Interviewer: The target is a DUF1844 domain-containing protein from Alphaproteobacteria: MSPDSSNEPVDVRLTADEALVLFDLLSRWTEGADVARPTPEMFETSAEPIALVGLLSQLQKQLVAPFERDFAEQVDRARARLMASYGEDFQLGA

The starting minibinder is: SFKKEIRKLIKILKKLPDSPVIKKMIKVLTDILDNPEDAYNKKQYQKVAKIVILNYDLSEEEKEELLKGMPSSIQSFIKRFLQ

Here is the predicted structure of the unmutated complex.
Amino acid sequence: MSPDSSNEPVDVRLTADEALVLFDLLSRWTEGADVARPTPEMFETSAEPIALVGLLSQLQKQLVAPFERDFAEQVDRARARLMASYGEDFQLGA
Amino acid sequence: SFKKEIRKLIKILKKLPDSPVIKKMIKVLTDILDNPEDAYNKKQYQKVAKIVILNYDLSEEEKEELLKGMPSSIQSFIKRFLQ
Repeated sequence: MSPDSSNEPVDVRLTADEALVLFDLLSRWTEGADVARPTPEMFETSAEPIALVGLLSQLQKQLVAPFERDFAEQVDRARARLMASYGEDFQLGA
Repeated sequence: SFKKEIRKLIKILKKLPDSPVIKKMIKVLTDILDNPEDAYNKKQYQKVAKIVILNYDLSEEEKEELLKGMPSSIQSFIKRFLQ
């Protein structure tokens, strides 16, 4: 049987720092009660948040760090390293 | 009891395909048995249980049993997410 190429998985490579920061952000957006999150107007459709949940699911299955006592500190260090590399004033679409 | 719930989740995890995350979850839960009263440890149990319900193939009976052990707000979130 020939697989449908439109359904083939795509592998994506993230640095450890990127993965930690994304995990923390997506966890806060999906699970936080008192957390600012994107309004529906920031998305073209519901497909975008669905894809973000899919990314979070993959991170939840692969990352060990979220279960460590110092996870919050690891996220803080990951943020600092990314900002040092790309700038504290980095903005999407700038 | 809370210890009984922890041991049940460990048994569920041992049935799942092995991975570094599954191994870590089992170790975390095993360590919690040594100090189950600690508030941090109770939150760790909830985190593991939530991730397992949302991301792994469990029987409906297993899902329902794990949900019963969680605060109602977490149960509501999971039920809306699974719809």

Where do they meet?

Designer: Binder helices 2 and 3 surround the target's loop residue Phe67. Helix 3 also reaches Glu31, Ser57 and Gln60, while helix 5 meets Thr30 and Val53. All structures and effects on binding here are computed, not measured. Changed residues are always the binder's, and their partners the target's.

Interviewer: Round one puts arginine in place of Lys47, alanine in place of Val48, phenylalanine in place of Lys50 and histidine in place of Ser73. Lys47 and Val48 touch Phe67, Lys50 pairs with Glu31, and Ser73 has no steady partner. Does predicted binding drop?

Designer: No, it climbs, and this becomes the parent sequence. Arg47 takes over the Glu31 salt bridge and lies against Phe23 and Phe67, Ala48 keeps Phe67, Phe50 covers Thr30 and Glu31, and His73 hydrogen-bonds to the Glu31 and Gly32 backbone. Broader coverage probably helps, though no single change can claim the credit.

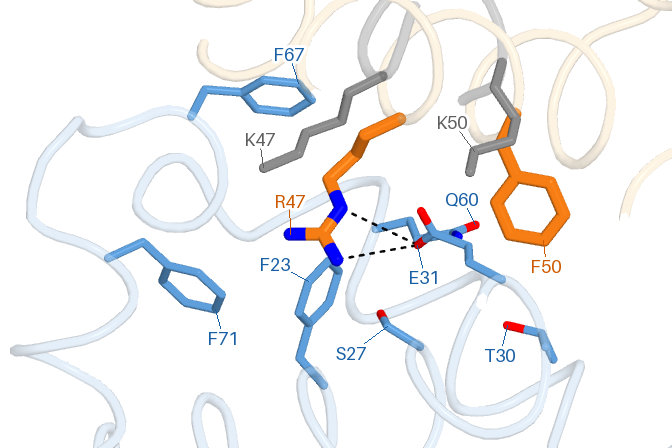
Arginine in place of Lys47 and phenylalanine in place of Lys50 near Glu31 and Phe67, with old side chains gray, new ones orange and target residues blue. In every panel, a dashed line is a polar contact in that particular model; the description keeps to bonds found in a majority of the models.

Interviewer: Next come glutamine in place of Lys24, glutamate in place of Arg47, leucine in place of Phe50 and threonine in place of Ile51. Phe50 covers Thr30, and the others touch Phe67. Would these hurt the grip?

Designer: Yes, they should weaken it. Glu47 puts negative charge beside Glu31, Leu50 loses Thr30, and Thr51 loses Phe67. Repulsion replacing a salt bridge is a likely contributor.

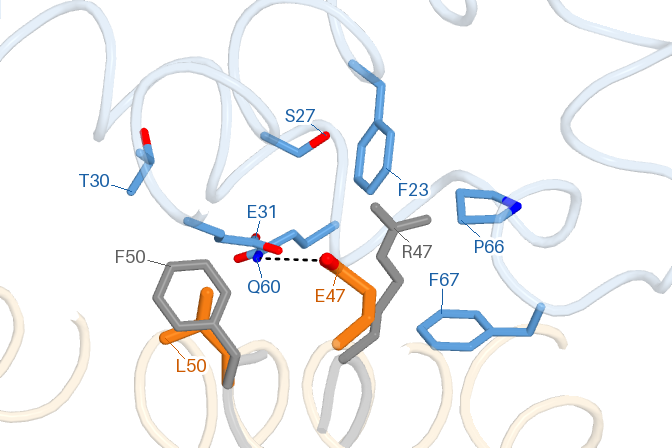
Glutamate in place of Arg47 and leucine in place of Phe50, near Thr30 and Glu31.

Interviewer: Suppose we had alanine in place of Leu54, lysine in place of Asn55, threonine in place of Tyr56 and leucine in place of Phe77. Leu54 and Phe77 touch Val53, Asn55 hydrogen-bonds to Ser57 and Gln60, and Tyr56 grazes Lys61. A poorer binder?

Designer: Far poorer, by prediction, with no reliable placement on the target. Smaller side chains may uncover Val53, and lysine may not reproduce asparagine's hydrogen bonds.

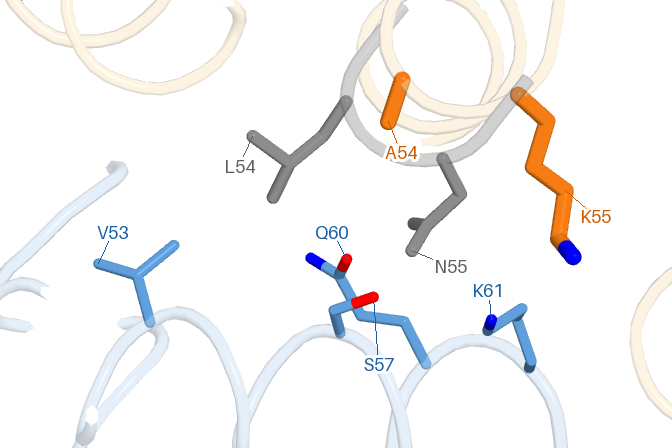
Lysine in place of Asn55 and alanine in place of Leu54, overlaid on the parent's pose near Val53, Ser57 and Gln60.

Interviewer: Take tyrosine in place of Val21, which rests against Lys61, Gln62 and Leu63, and histidine in place of Phe50, over Thr30 and Glu31. Up, down or flat?

Designer: Sharply down in the prediction, with no convincing complex. Tyrosine may crowd the site, or histidine may be too polar.

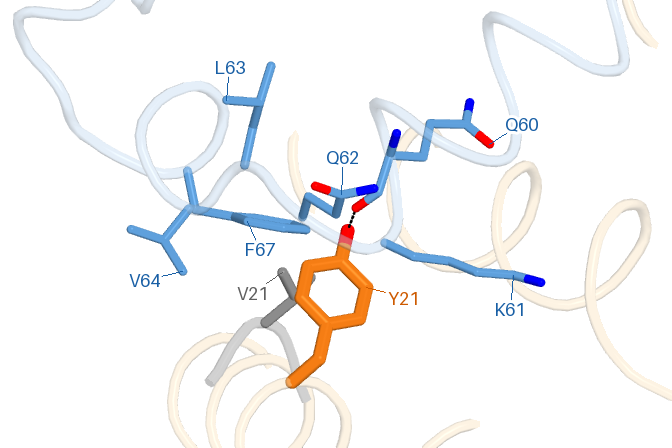
Tyrosine in place of Val21, near Lys61, Gln62 and Leu63.

Interviewer: Judge histidine in place of Pro20, aspartate in place of Tyr40, glutamine in place of Asn55 and tyrosine in place of His73. The originals meet Val64 faintly, Arg69, Ser57 and Gly32, respectively. Does binding drop?

Designer: Yes, the predicted drop is steep, and the pose is uncertain. The hydrogen bonds from positions 55 and 73 may need precise side-chain geometry.

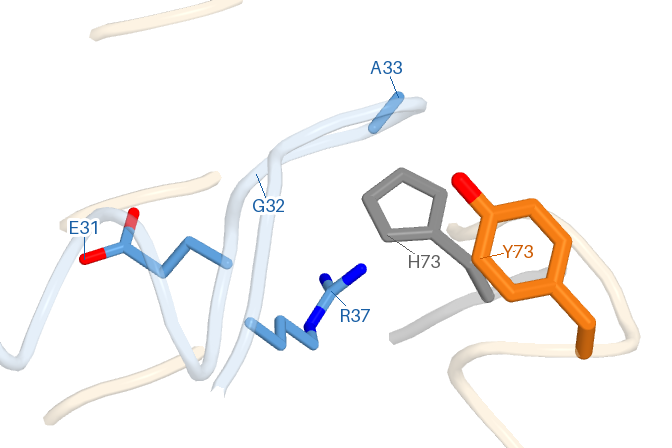
Tyrosine in place of His73, overlaid on the parent's pose near Glu31, Gly32 and Ala33.

Interviewer: Now threonine in place of Val21, tyrosine in place of Asp38, tyrosine in place of Ala48 and leucine in place of His73. The old residues touch Leu63, Arg69 barely, Phe67 and Gly32, respectively. Would the grip suffer?

Designer: Yes, badly, the prediction says, and no dependable pose emerges. Leucine's side chain cannot hydrogen-bond, and Tyr48 may crowd Phe67.

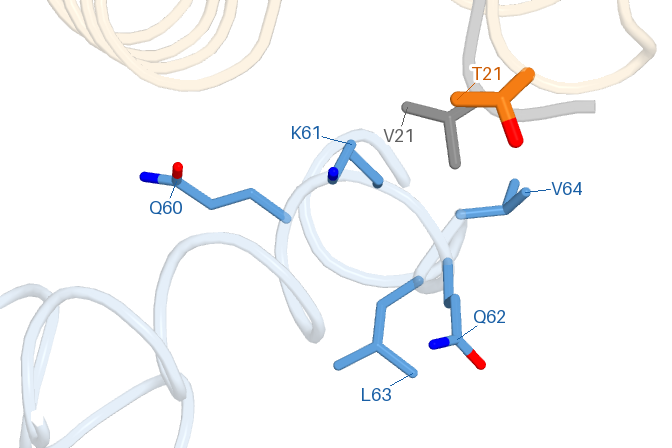
Threonine in place of Val21, overlaid on the parent's pose near Lys61, Gln62 and Leu63.

Interviewer: Suppose we had tryptophan in place of Phe50 and leucine in place of Phe77, both of which touch Thr30. A poorer binder?

Designer: Yes, a poorer one is expected. Trp50 hydrogen-bonds to Glu31, but neither new residue holds Thr30, and Leu77 also leaves Val53. Thinner packing there probably outweighs the new bond.

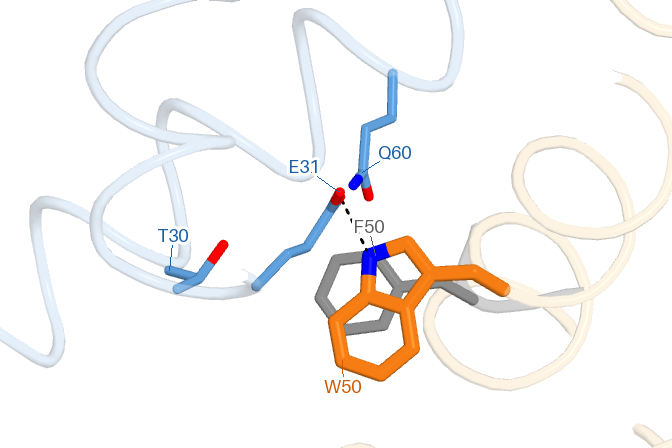
Tryptophan in place of Phe50, near Thr30 and Glu31.

Interviewer: Consider glutamate in place of Tyr40, glycine in place of Gln44, leucine in place of Ala48 and tyrosine in place of Phe77. Tyr40 and Gln44 hydrogen-bond to the Glu68 and Phe67 backbone, Ala48 touches Phe67, and Phe77 spans Thr30 and Val53. Up, down or flat?

Designer: Far down, as modelled. Positions 40 and 44 disengage, Leu48 keeps Phe67, and Tyr77 loses Val53. Loosening both ends of the interface plausibly explains it.

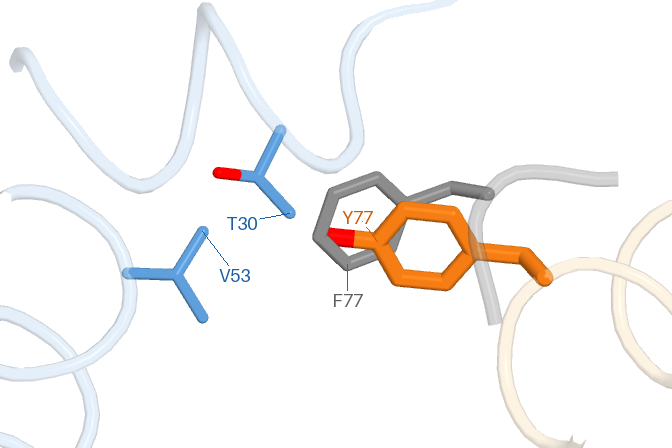
Tyrosine in place of Phe77, near Thr30 and Val53.

Interviewer: Judge methionine in place of Val21, tyrosine in place of Ala48, methionine in place of Leu54 and leucine in place of Phe77. Val21 meets Leu63, Ala48 meets Phe67, and the others meet Val53. Does binding drop?

Designer: Yes, heavily in the prediction, leaving no trustworthy pose. These side chains are all largely hydrophobic, so shape may be the problem.

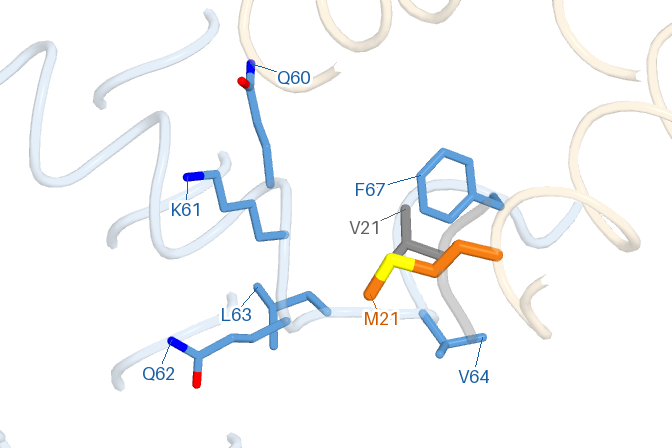
Methionine in place of Val21, near Lys61, Gln62 and Leu63.

Interviewer: Would leucine in place of Gln44 and threonine in place of Ile51 hurt the grip? Both originals touch Phe67.

Designer: No, binding should hold about steady, and the parent sequence stays. Leu44 keeps the packing without the hydrogen bond, while Thr51 only brushes Gln60 and Phe67. New contacts, from the binder's Val28 to Phe67 and Asn41 to Arg69, may compensate.

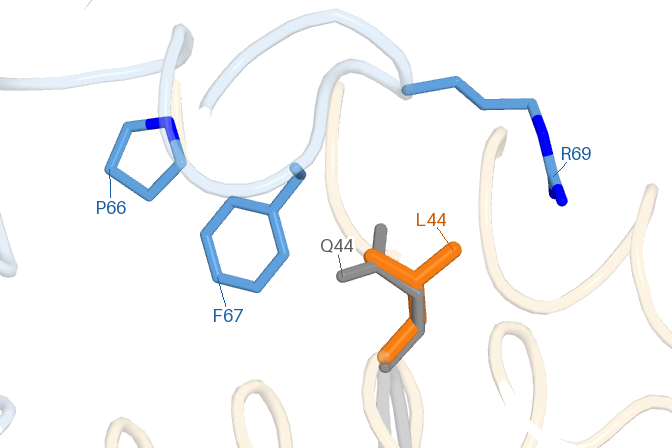
Leucine in place of Gln44, near Pro66, Phe67 and Arg69.

Interviewer: Suppose we had tryptophan in place of Leu54 and alanine in place of Phe81, both neighbors of Val53. A poorer binder?

Designer: No, predicted to be about as good, so nothing is carried forward. Ala81 and Phe77 lose Val53, but Trp54 touches it, perhaps covering for them.

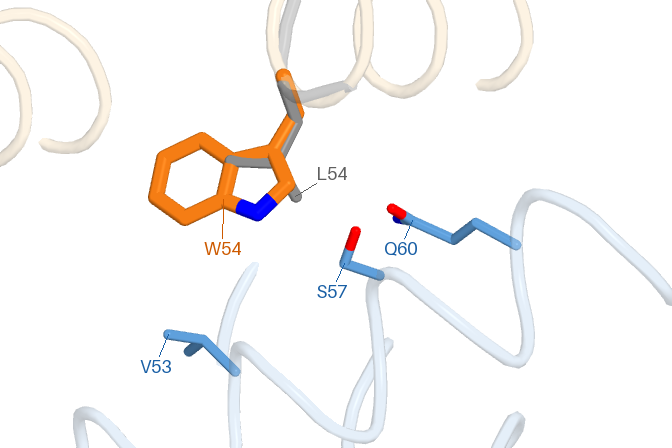
Tryptophan in place of Leu54, near Val53, Ser57 and Gln60.

Interviewer: Take phenylalanine in place of Ile51, which touches Gln60 and Phe67, and valine in place of Leu54, beside Val53. Up, down or flat?

Designer: A large predicted fall. Phe51 trades Phe67 for Lys61, Val54 loses Val53, and Arg47's salt bridge disappears. The ring may be too bulky and valine too short.

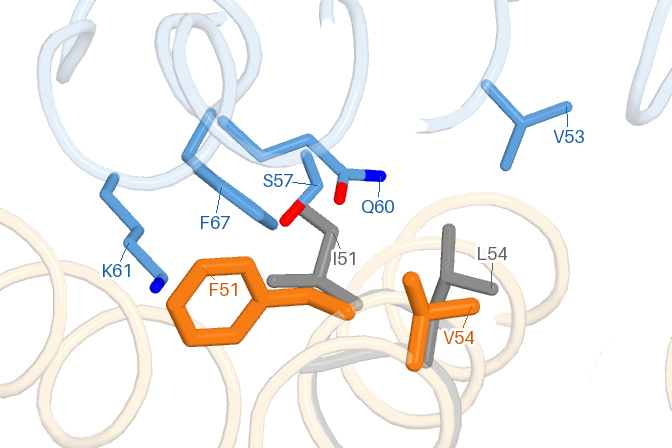
Phenylalanine in place of Ile51 and valine in place of Leu54, near Val53, Gln60 and Phe67.

Interviewer: Judge glycine in place of Ala49, which has no steady partner, and tryptophan in place of Phe77, on Thr30 and Val53. Does binding drop?

Designer: No, it is predicted to climb, and both enter the parent sequence. Trp77 keeps both partners, Gly49 has none, and Phe81 leaves Val53. The larger ring may cover this patch better, though glycine's part is not separated out.

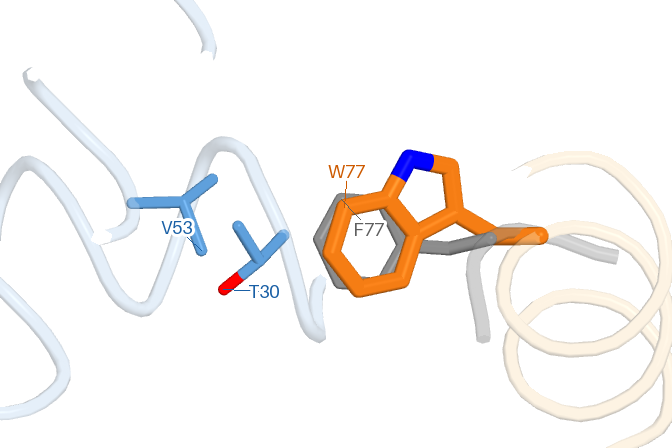
Tryptophan in place of Phe77, near Thr30 and Val53.

Interviewer: Would phenylalanine in place of Pro20, which grazes Val64, and aspartate in place of Ala48, against Phe67, hurt the grip?

Designer: Yes, severely by prediction, with no settled pose. Burying a charge against Phe67 is probably costly, and losing proline may disturb helix 2.

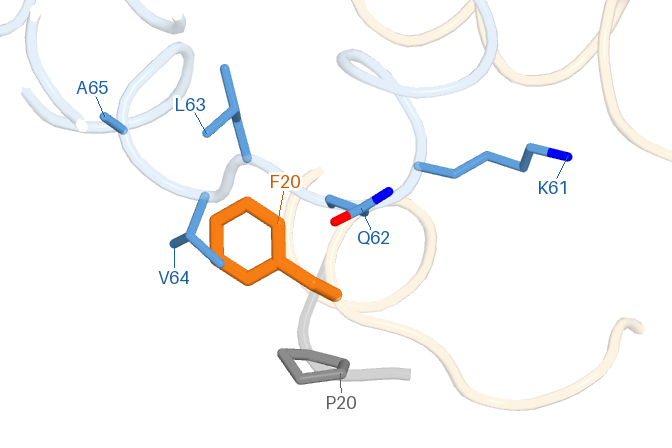
Phenylalanine in place of Pro20, overlaid on the parent's pose near Gln62, Leu63 and Val64.

Interviewer: Suppose we had tyrosine in place of Lys24, on Val64 and Phe67, and phenylalanine in place of Tyr40, on Arg69. A poorer binder?

Designer: Yes, a much poorer one is predicted. Both keep their partners, but the binder shifts, Val21 losing Gln62 and Leu63 and Met25 losing Phe67. The ring at 24 may push helix 2 out of position.

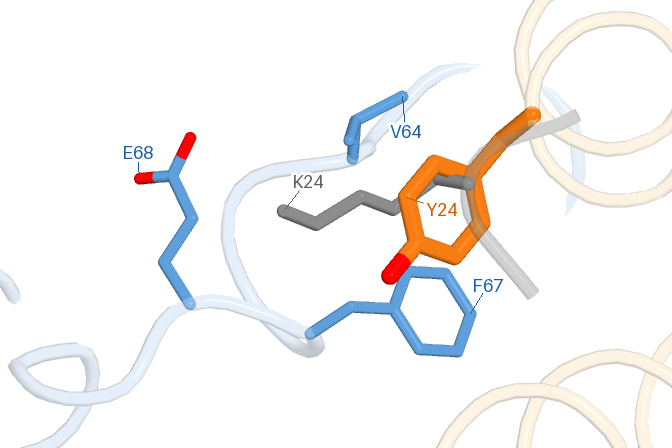
Tyrosine in place of Lys24, near Val64, Phe67 and Glu68.

Interviewer: Consider isoleucine in place of Tyr56, which grazes Lys61, and lysine in place of Ile74, against Glu31. Up, down or flat?

Designer: Well down, as computed. Lys74 touches Glu31 without forming a salt bridge, and Ile56 has no steady partner. The contacts don't explain so large a loss.

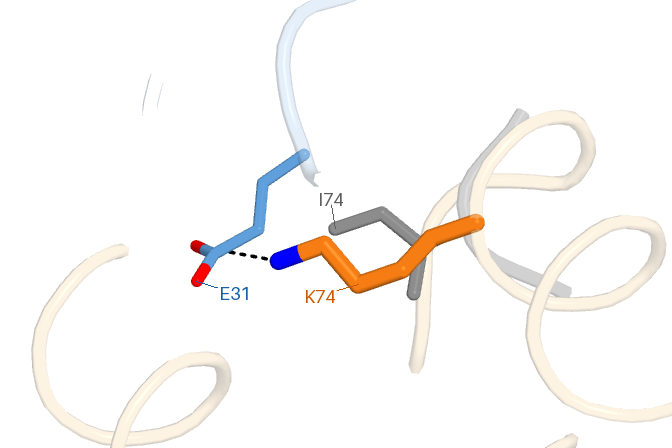
Lysine in place of Ile74, beside Glu31.

Interviewer: Which design comes out best?

Designer: The one combining rounds one and thirteen, predicted to bind far better than the start, with a confidently modelled interface: SFKKEIRKLIKILKKLPDSPVIKKMIKVLTDILDNPEDAYNKKQYQRAGFIVILNYDLSEEEKEELLKGMPSHIQSWIKRFLQ

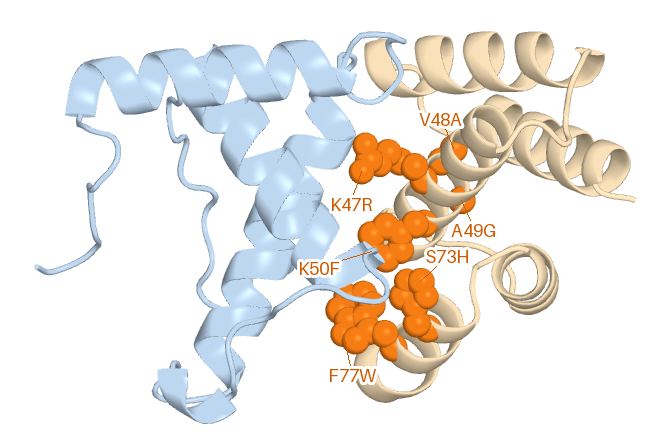
The final complex, with the target pale blue, the binder pale orange and changed side chains as orange spheres.

Interviewer: What does this target want from a binder?

Designer: The predictions favor surrounding Phe67 with Lys24, Met25, Arg47, Ile51 and a small Ala48, with compact Val21 and Tyr40 nearby. Around Glu31 they favor positive charge at 47, Phe50, hydrogen-bonding His73 and nonpolar Ile74. Asn55 supplies hydrogen bonds to Ser57 and Gln60, while Thr30 and Val53 suit tryptophan at 77, with leucine or larger at 54. Positions 44 and 81 look more forgiving.

They disfavor acids at 47 or 48, extra bulk at 21, 24, 48 or 51, and shrinking 54 or 77. Because the changes come in groups, each single-position preference remains an inference.